The binder, a nanobody, covers a surface built mainly from β-strands on a CHRD domain-containing protein of Phanerochaete carnosa. Aliphatic side chains lie there among polar and charged ones, with loops bordering the site.

Target sequence: MSHTAEGTIRAQGPNRFVANFIMPNGQLRSFVASIDPPTDNITTSTATLTWSDDNQLNGQDRYSGTLGADVTITLVRGPTMKGTLQEPVDPTQAIVGNGYWIIS

Starting nanobody: QLQLVESGGGLVQPGGSLRLSCEASGSVSSIVLIAWYRQAPGKQRELVAWINSDGRTKYADSVKGRFTISRDNAKNTVYLQMNSLRPEDTAIYYCAAITEYYDLFRIHWGKGTPVTVSS

A model of the two together, with the target as the first chain:
Amino acid sequence: MSHTAEGTIRAQGPNRFVANFIMPNGQLRSFVASIDPPTDNITTSTATLTWSDDNQLNGQDRYSGTLGADVTITLVRGPTMKGTLQEPVDPTQAIVGNGYWIIS
Amino acid sequence: QLQLVESGGGLVQPGGSLRLSCEASGSVSSIVLIAWYRQAPGKQRELVAWINSDGRTKYADSVKGRFTISRDNAKNTVYLQMNSLRPEDTAIYYCAAITEYYDLFRIHWGKGTPVTVSS
Repeated sequence: MSHTAEGTIRAQGPNRFVANFIMPNGQLRSFVASIDPPTDNITTSTATLTWSDDNQLNGQDRYSGTLGADVTITLVRGPTMKGTLQEPVDPTQAIVGNGYWIIS
Repeated sequence: QLQLVESGGGLVQPGGSLRLSCEASGSVSSIVLIAWYRQAPGKQRELVAWINSDGRTKYADSVKGRFTISRDNAKNTVYLQMNSLRPEDTAIYYCAAITEYYDLFRIHWGKGTPVTVSS
């Protein structure tokens, strides 16, 4: 029972990103998170969010991810995000951080 | 301001077809994608299909093979061709435009166009 939504990931300077998604029920959800080590090379053309339970898309979370031709972000509570970077990263780079979900 | 006008809904027998239209006007340049949602009485609103600015599309599993979303950029209009209609397709169909401002999404809803599939 896996759900997907379309959206974007956007750098907010080198220390933060915002990931935006339109849910199948028409709700908007965004994840705002830190980036360590800093980089602003995290902006995608599009991104896909995958999750199993809507309770995963609320509150605080931590993540790990990789930057290469794509970004892949895995949240500890289960959701993953994937998208193609507008500016690919080579060699690949690991990132970590924490953030929170916004419902708007 | 962004405005969305749906049209094309109505009453149709099972197995029939309808074509819904969603015309966008005003501030259309920030649209990331246009989607059709539907809501039946007593049910949650659900995604039917979307088309993004790159022309990529997605369909709910319940409509794949029967519905087709398309776009006419010259008219700022998105169409939903609905074939092989079933009673469970009965709902109010809403056009939605998703825009991106300050790195955040906004959603703009049309007023809805009712579709009834009944013998």

All structures and binding outcomes described here come from computation, and none has been measured. Residues are numbered sequentially along each chain, not by an antibody scheme.

Initially, Phe105 in the nanobody's CDR3 rests against target Gly7, Thr8, Asn20, Phe21 and Leu28. Binder Glu100 and Arg56 form salt bridges with target Arg10 and Glu6 respectively, while framework Tyr37 and Leu47 meet the loop around target Pro24.

The first variant changes Phe105 to Trp and Arg106 to His, and comes out ahead in the prediction. The larger indole keeps the phenyl ring's contacts and reaches target Ile22, while its backbone gains a hydrogen bond to target Asn20. Position 106 remains peripheral, and binder Arg56 loses its salt bridge. Tryptophan is the likelier source of the gain, although the mutations are not separated. Both pass into the current lead.

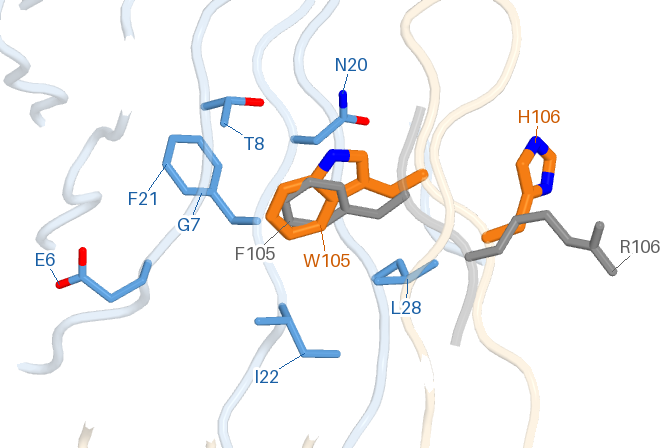
Phe105 to Trp and Arg106 to His, with old side chains gray, new ones orange, and target residues including Asn20, Ile22 and Leu28 blue. Here and below, any dashes link polar atoms that lie close in one sampled model; the description keeps to bonds found in a majority of the models.

With Arg56 to Gly and Trp105 to Tyr, predicted binding is much weaker. Glycine gives up the arginine's hydrogen bond and packing with target Thr46. Tyrosine hydrogen-bonds to target Thr8 but no longer lies against Gly7 or Phe21 of the target. Either loss could matter.

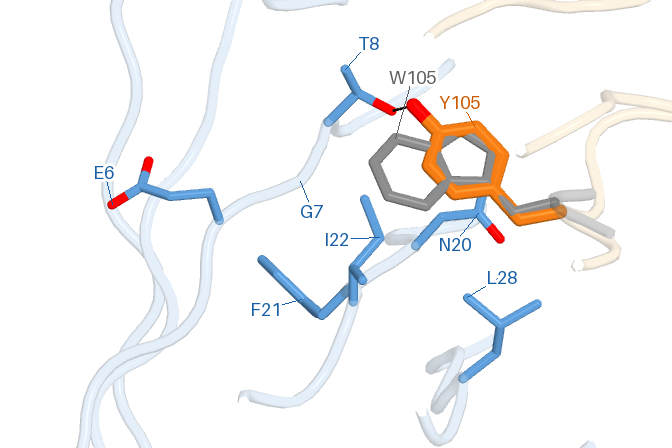
Trp105 to Tyr beside target Gly7, Thr8, Asn20 and Phe21.

Mutating Tyr102 to Phe and Trp105 to Ser is strongly disfavored by the calculation. The nanobody cannot be placed reliably, so its new contacts are unknown. Since Tyr102 only grazes target Gln12, exchanging the broad indole for a small polar group is the more plausible cause.

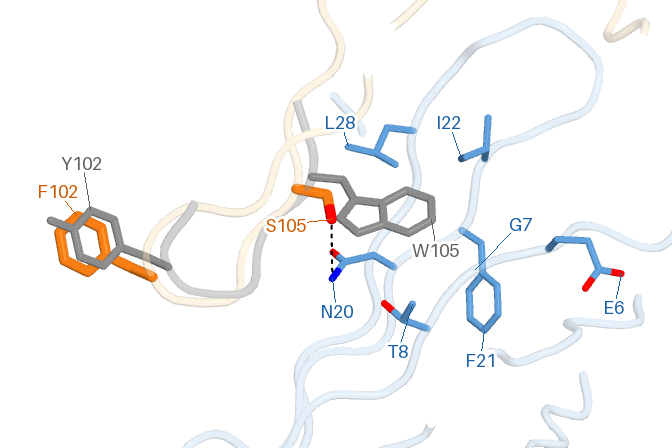
Trp105 to Ser and Tyr102 to Phe, with target Thr8, Asn20 and Leu28.

When Leu33 is changed to Met in CDR1, the modelled interface improves. Leucine makes no lasting contact, whereas methionine packs against target Ile22. Its longer, unbranched chain probably reaches a hydrophobic surface that leucine cannot. Met33 joins the current lead.

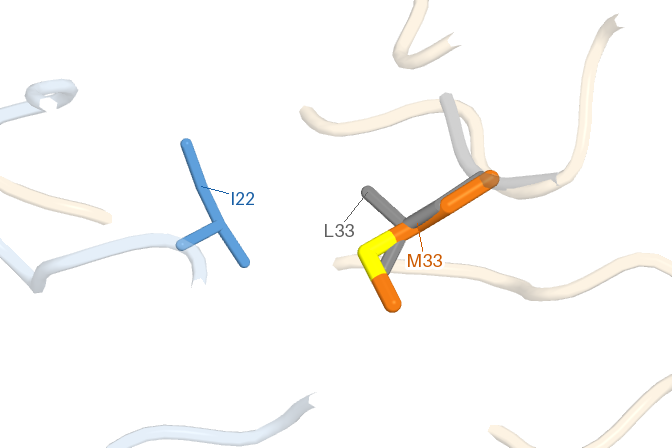
Leu33 to Met beside target Ile22.

A variant combining Val28 to Thr, Lys58 to Gln and Leu104 to Ile falls far behind in the prediction. Lys58 hydrogen-bonds to target Thr4 and pairs with the charge of target Glu6, whereas neutral glutamine merely rests against that glutamate. Binder position 28 stays off the target and 104 remains marginal, so the lost polar bonds may contribute.

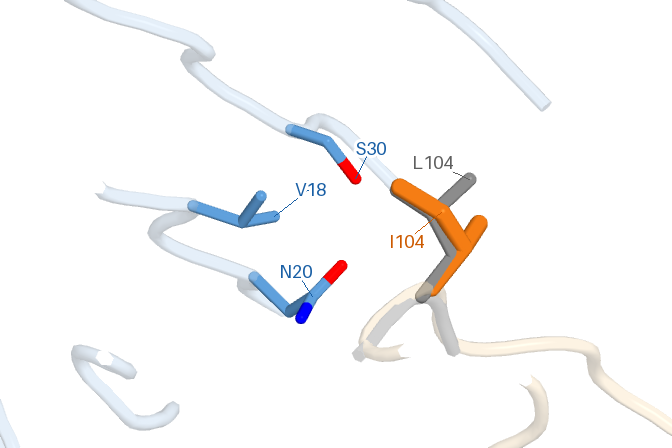
Leu104 to Ile near target Val18, Asn20 and Ser30.

Predicted binding is far weaker after Arg56 to Leu, Glu100 to Asp and Ile107 to Leu. The shorter aspartate retains the salt bridge to target Arg10, Leu107 adds packing with target Ile22, and position 56 skims target Thr46 both before and after. These contacts do not explain the decline.

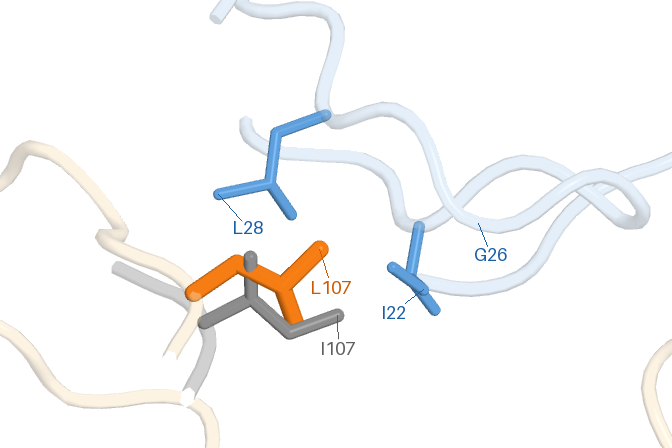
Ile107 to Leu with target Ile22, Gly26 and Leu28.

On its own, Leu104 to Ile comes out behind in the prediction. Both isomers only brush target Val18, Asn20 and Ser30, and isoleucine adds glancing contact with Val32 and Ile102 of the target. Branching nearer the backbone may suit this version of CDR3 less well, but the contacts offer no clear reason.

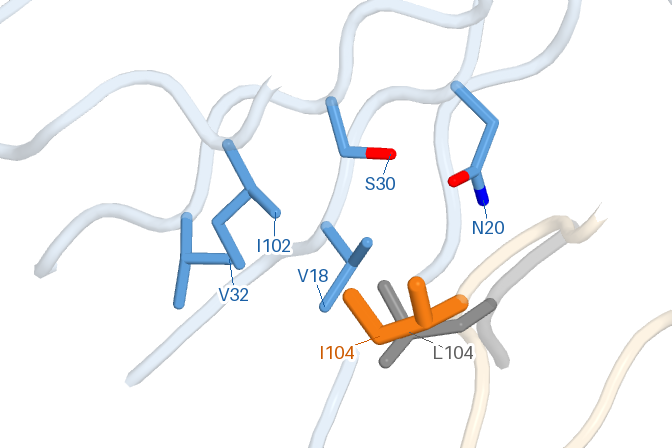
Leu104 to Ile among target Val18, Asn20, Ser30, Val32 and Ile102.

Lys58 to Arg, Leu104 to Ser and Trp105 to Tyr together make the modelled interface deteriorate sharply. Arginine preserves the lysine's polar bonds, and serine forfeits only faint contacts. Tyrosine hydrogen-bonds to target Thr8 but loses packing with target Phe21 and Ile22, along with the backbone bond to target Asn20. This suggests that new polar bonds do not make up for the indole's coverage.

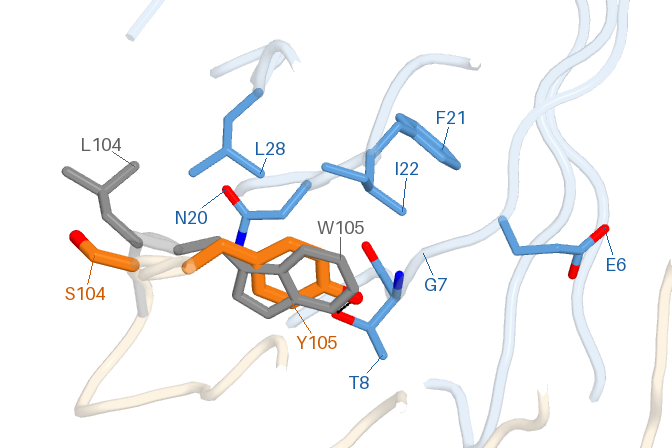
Trp105 to Tyr and Leu104 to Ser, with target Thr8, Asn20, Phe21 and Ile22.

The single mutation Trp105 to Leu weakens predicted binding. Leucine still touches target Asn20 and Ile22, but loses the backbone hydrogen bond and the packing against target Gly7, Thr8, Phe21 and Leu28. Hydrophobicity alone seems insufficient: a wide, flat ring can lie over a strand where glycine leaves the backbone exposed.

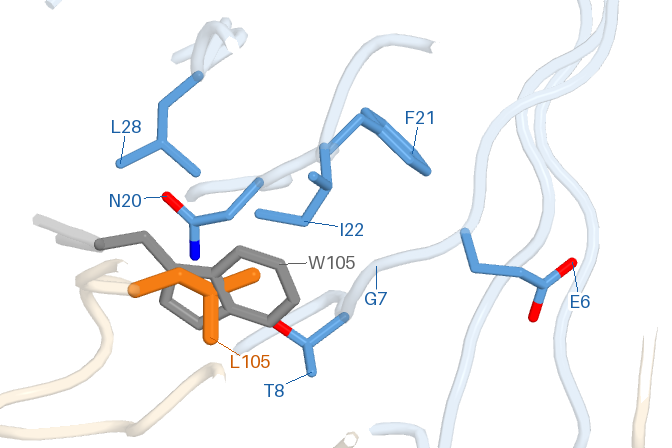
Trp105 to Leu with target Gly7, Thr8, Asn20 and Ile22.

The calculation heavily disfavors Ile98 to Pro. Proline sits against target Ile22, which isoleucine hardly reaches, yet binder Trp105 loses its backbone bond to target Asn20. Proline restricts the backbone and lacks an amide hydrogen, so it may distort CDR3 from its base.

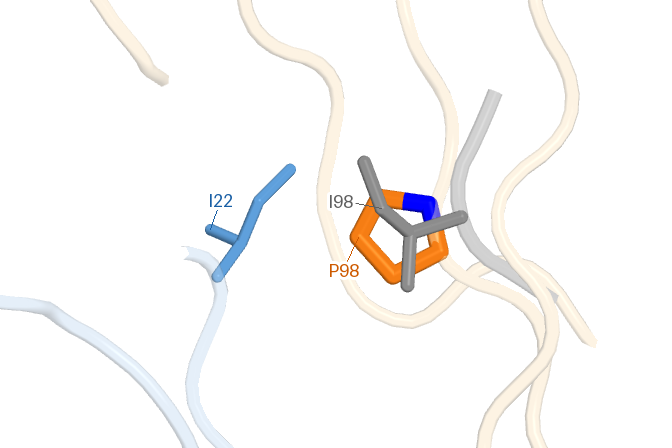
Ile98 to Pro beside target Ile22.

With Tyr102 to Asp, Asp103 to Ala and Leu104 to Ile, predicted binding is stronger. Asp102 makes a backbone hydrogen bond to target Gln12, which tyrosine only grazes. Ala103 adds packing on that glutamine and keeps the backbone bond to target Asn20, while Ile104 settles against target Val18. In the framework, Tyr37 moves its hydrogen bond from target Met23 to Gly26, and Leu47 trades its bond to target Pro24 for packing on target Ile22 and Gly26. Because Ile104 alone is disfavored, the gain presumably depends on one or both of its smaller neighbors. All three mutations enter the current lead.

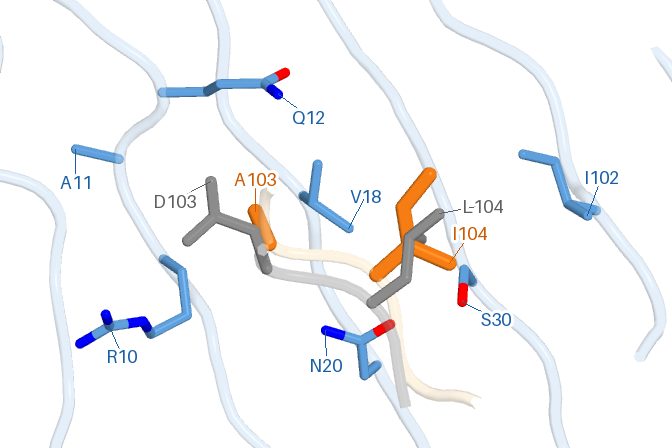
Asp103 to Ala and Leu104 to Ile, with target Gln12, Val18 and Asn20.

The modelled interface deteriorates greatly with Met33 to Phe, Ala103 to Tyr and Trp105 to Ile. The nanobody shifts as Phe33 reaches target Glu6 and Gly7, and Tyr103 meets target Arg10. Isoleucine covers less of the target than tryptophan, and binder positions 103 and 105 both lose their backbone bonds to target Asn20. The added aromatic contacts apparently cannot compensate.

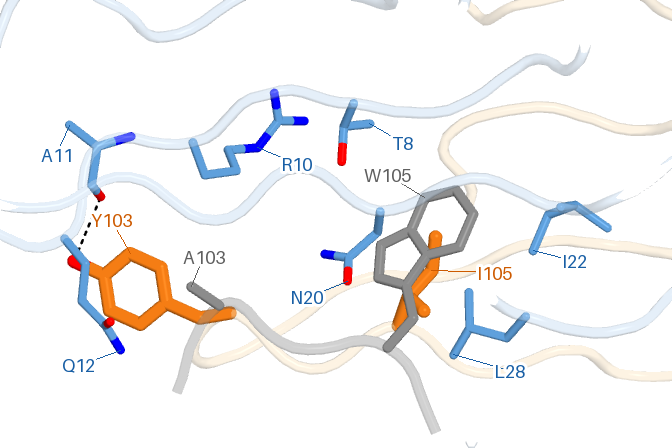
Trp105 to Ile and Ala103 to Tyr, with target Arg10, Gln12, Asn20 and Leu28.

Changing Ser53 to Gly leaves predicted binding about the same. Neither residue makes steady contact from this CDR2 position, and the current lead keeps serine.

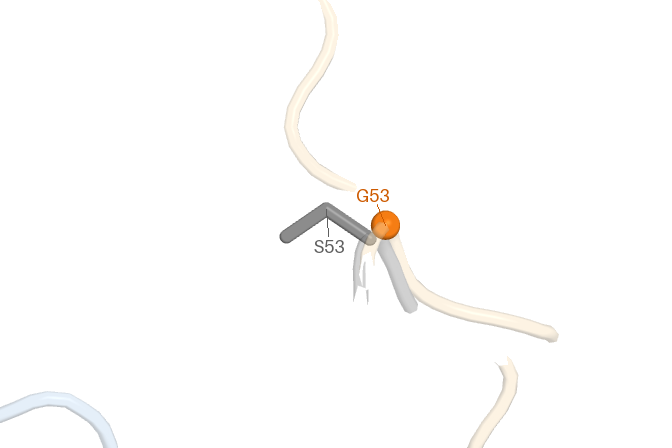
Ser53 to Gly, with no target residue near enough to draw.

The variant pairing Lys58 to Thr with Asp102 to Thr comes out far behind in the prediction. Position 58 loses its now slight contact with target Glu6, and position 102 its backbone bond to target Gln12. The framework also returns to its earlier hydrogen bonds. Aspartate may help shape CDR3, but neither mutation is tested alone.

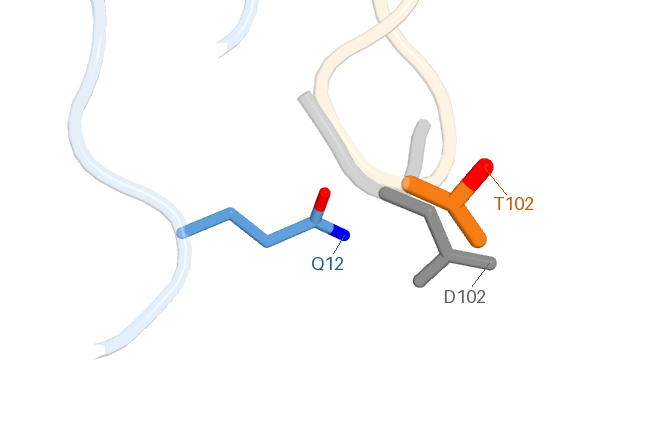
Asp102 to Thr beside target Gln12.

Thr99 to Leu is neither favored nor disfavored by the calculation. Neither side chain engages the target, and although binder Ile107 gains packing against target Leu28, the mutation is not retained.

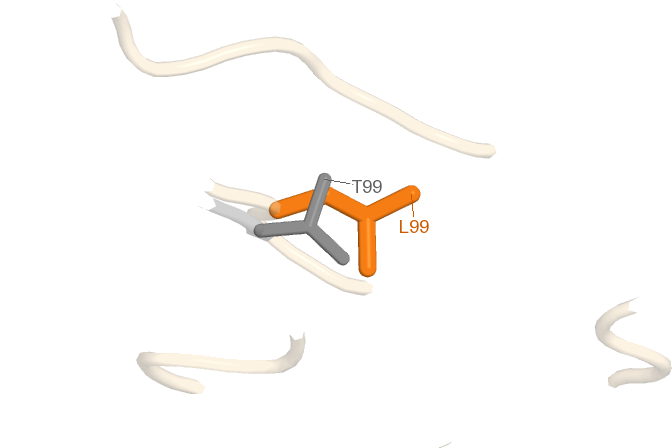
Thr99 to Leu, with no target residue within drawing distance.

Met33 to Pro, Asp54 to Gly and Lys58 to Glu give much weaker predicted binding. Proline abandons the packing against target Ile22, and glycine removes light contact with target Ser45 and Thr46. Glu58 makes no stable contact and may be repelled by target Glu6. The share of each is unresolved.

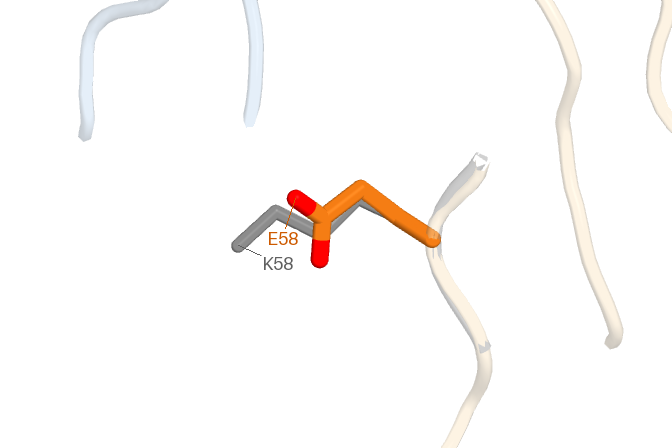
Lys58 to Glu, with the old binder laid onto the new pose and no target residue close enough to draw.

The best design overall carries Met33, Asp102, Ala103, Ile104, Trp105 and His106. It comes out far ahead of the start in the prediction, with a confidently modelled interface.

Final nanobody: QLQLVESGGGLVQPGGSLRLSCEASGSVSSIVMIAWYRQAPGKQRELVAWINSDGRTKYADSVKGRFTISRDNAKNTVYLQMNSLRPEDTAIYYCAAITEYDAIWHIHWGKGTPVTVSS

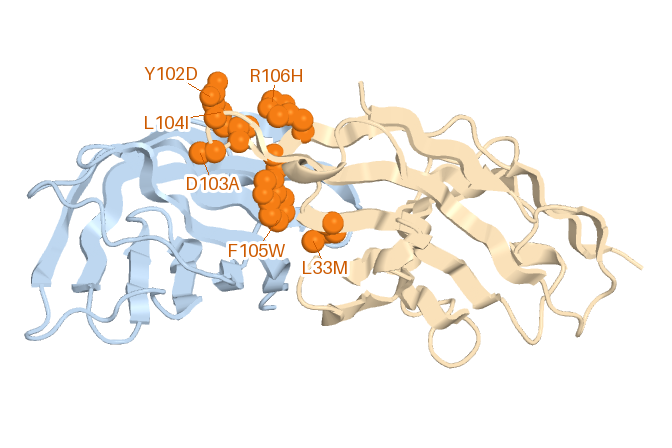
The whole final complex, with the target pale blue, the binder pale orange and side chains that differ from the start as orange spheres.

Against this target, the predictions favor a broad aromatic side chain at binder position 105, with tryptophan spanning target Gly7, Thr8, Asn20, Phe21 and Leu28, and a flexible hydrophobe at 33 that reaches target Ile22. Single mutations support both choices. Binder Asp102, Ala103 and Ile104 are favored as a group, providing backbone bonds to target Gln12 and Asn20 and packing against target Val18. Around them, the best design keeps binder Arg56 and Glu100 opposite the complementary charges of target Glu6 and Arg10, while binder Tyr37, Leu47 and Trp50 cover the surface near target Ile22 and Gly26. The calculations argue against smaller residues at binder position 105 and proline at 98. Less certainly, since those mutations never occur alone, they also argue against removing the binder's positive charges at 56 and 58.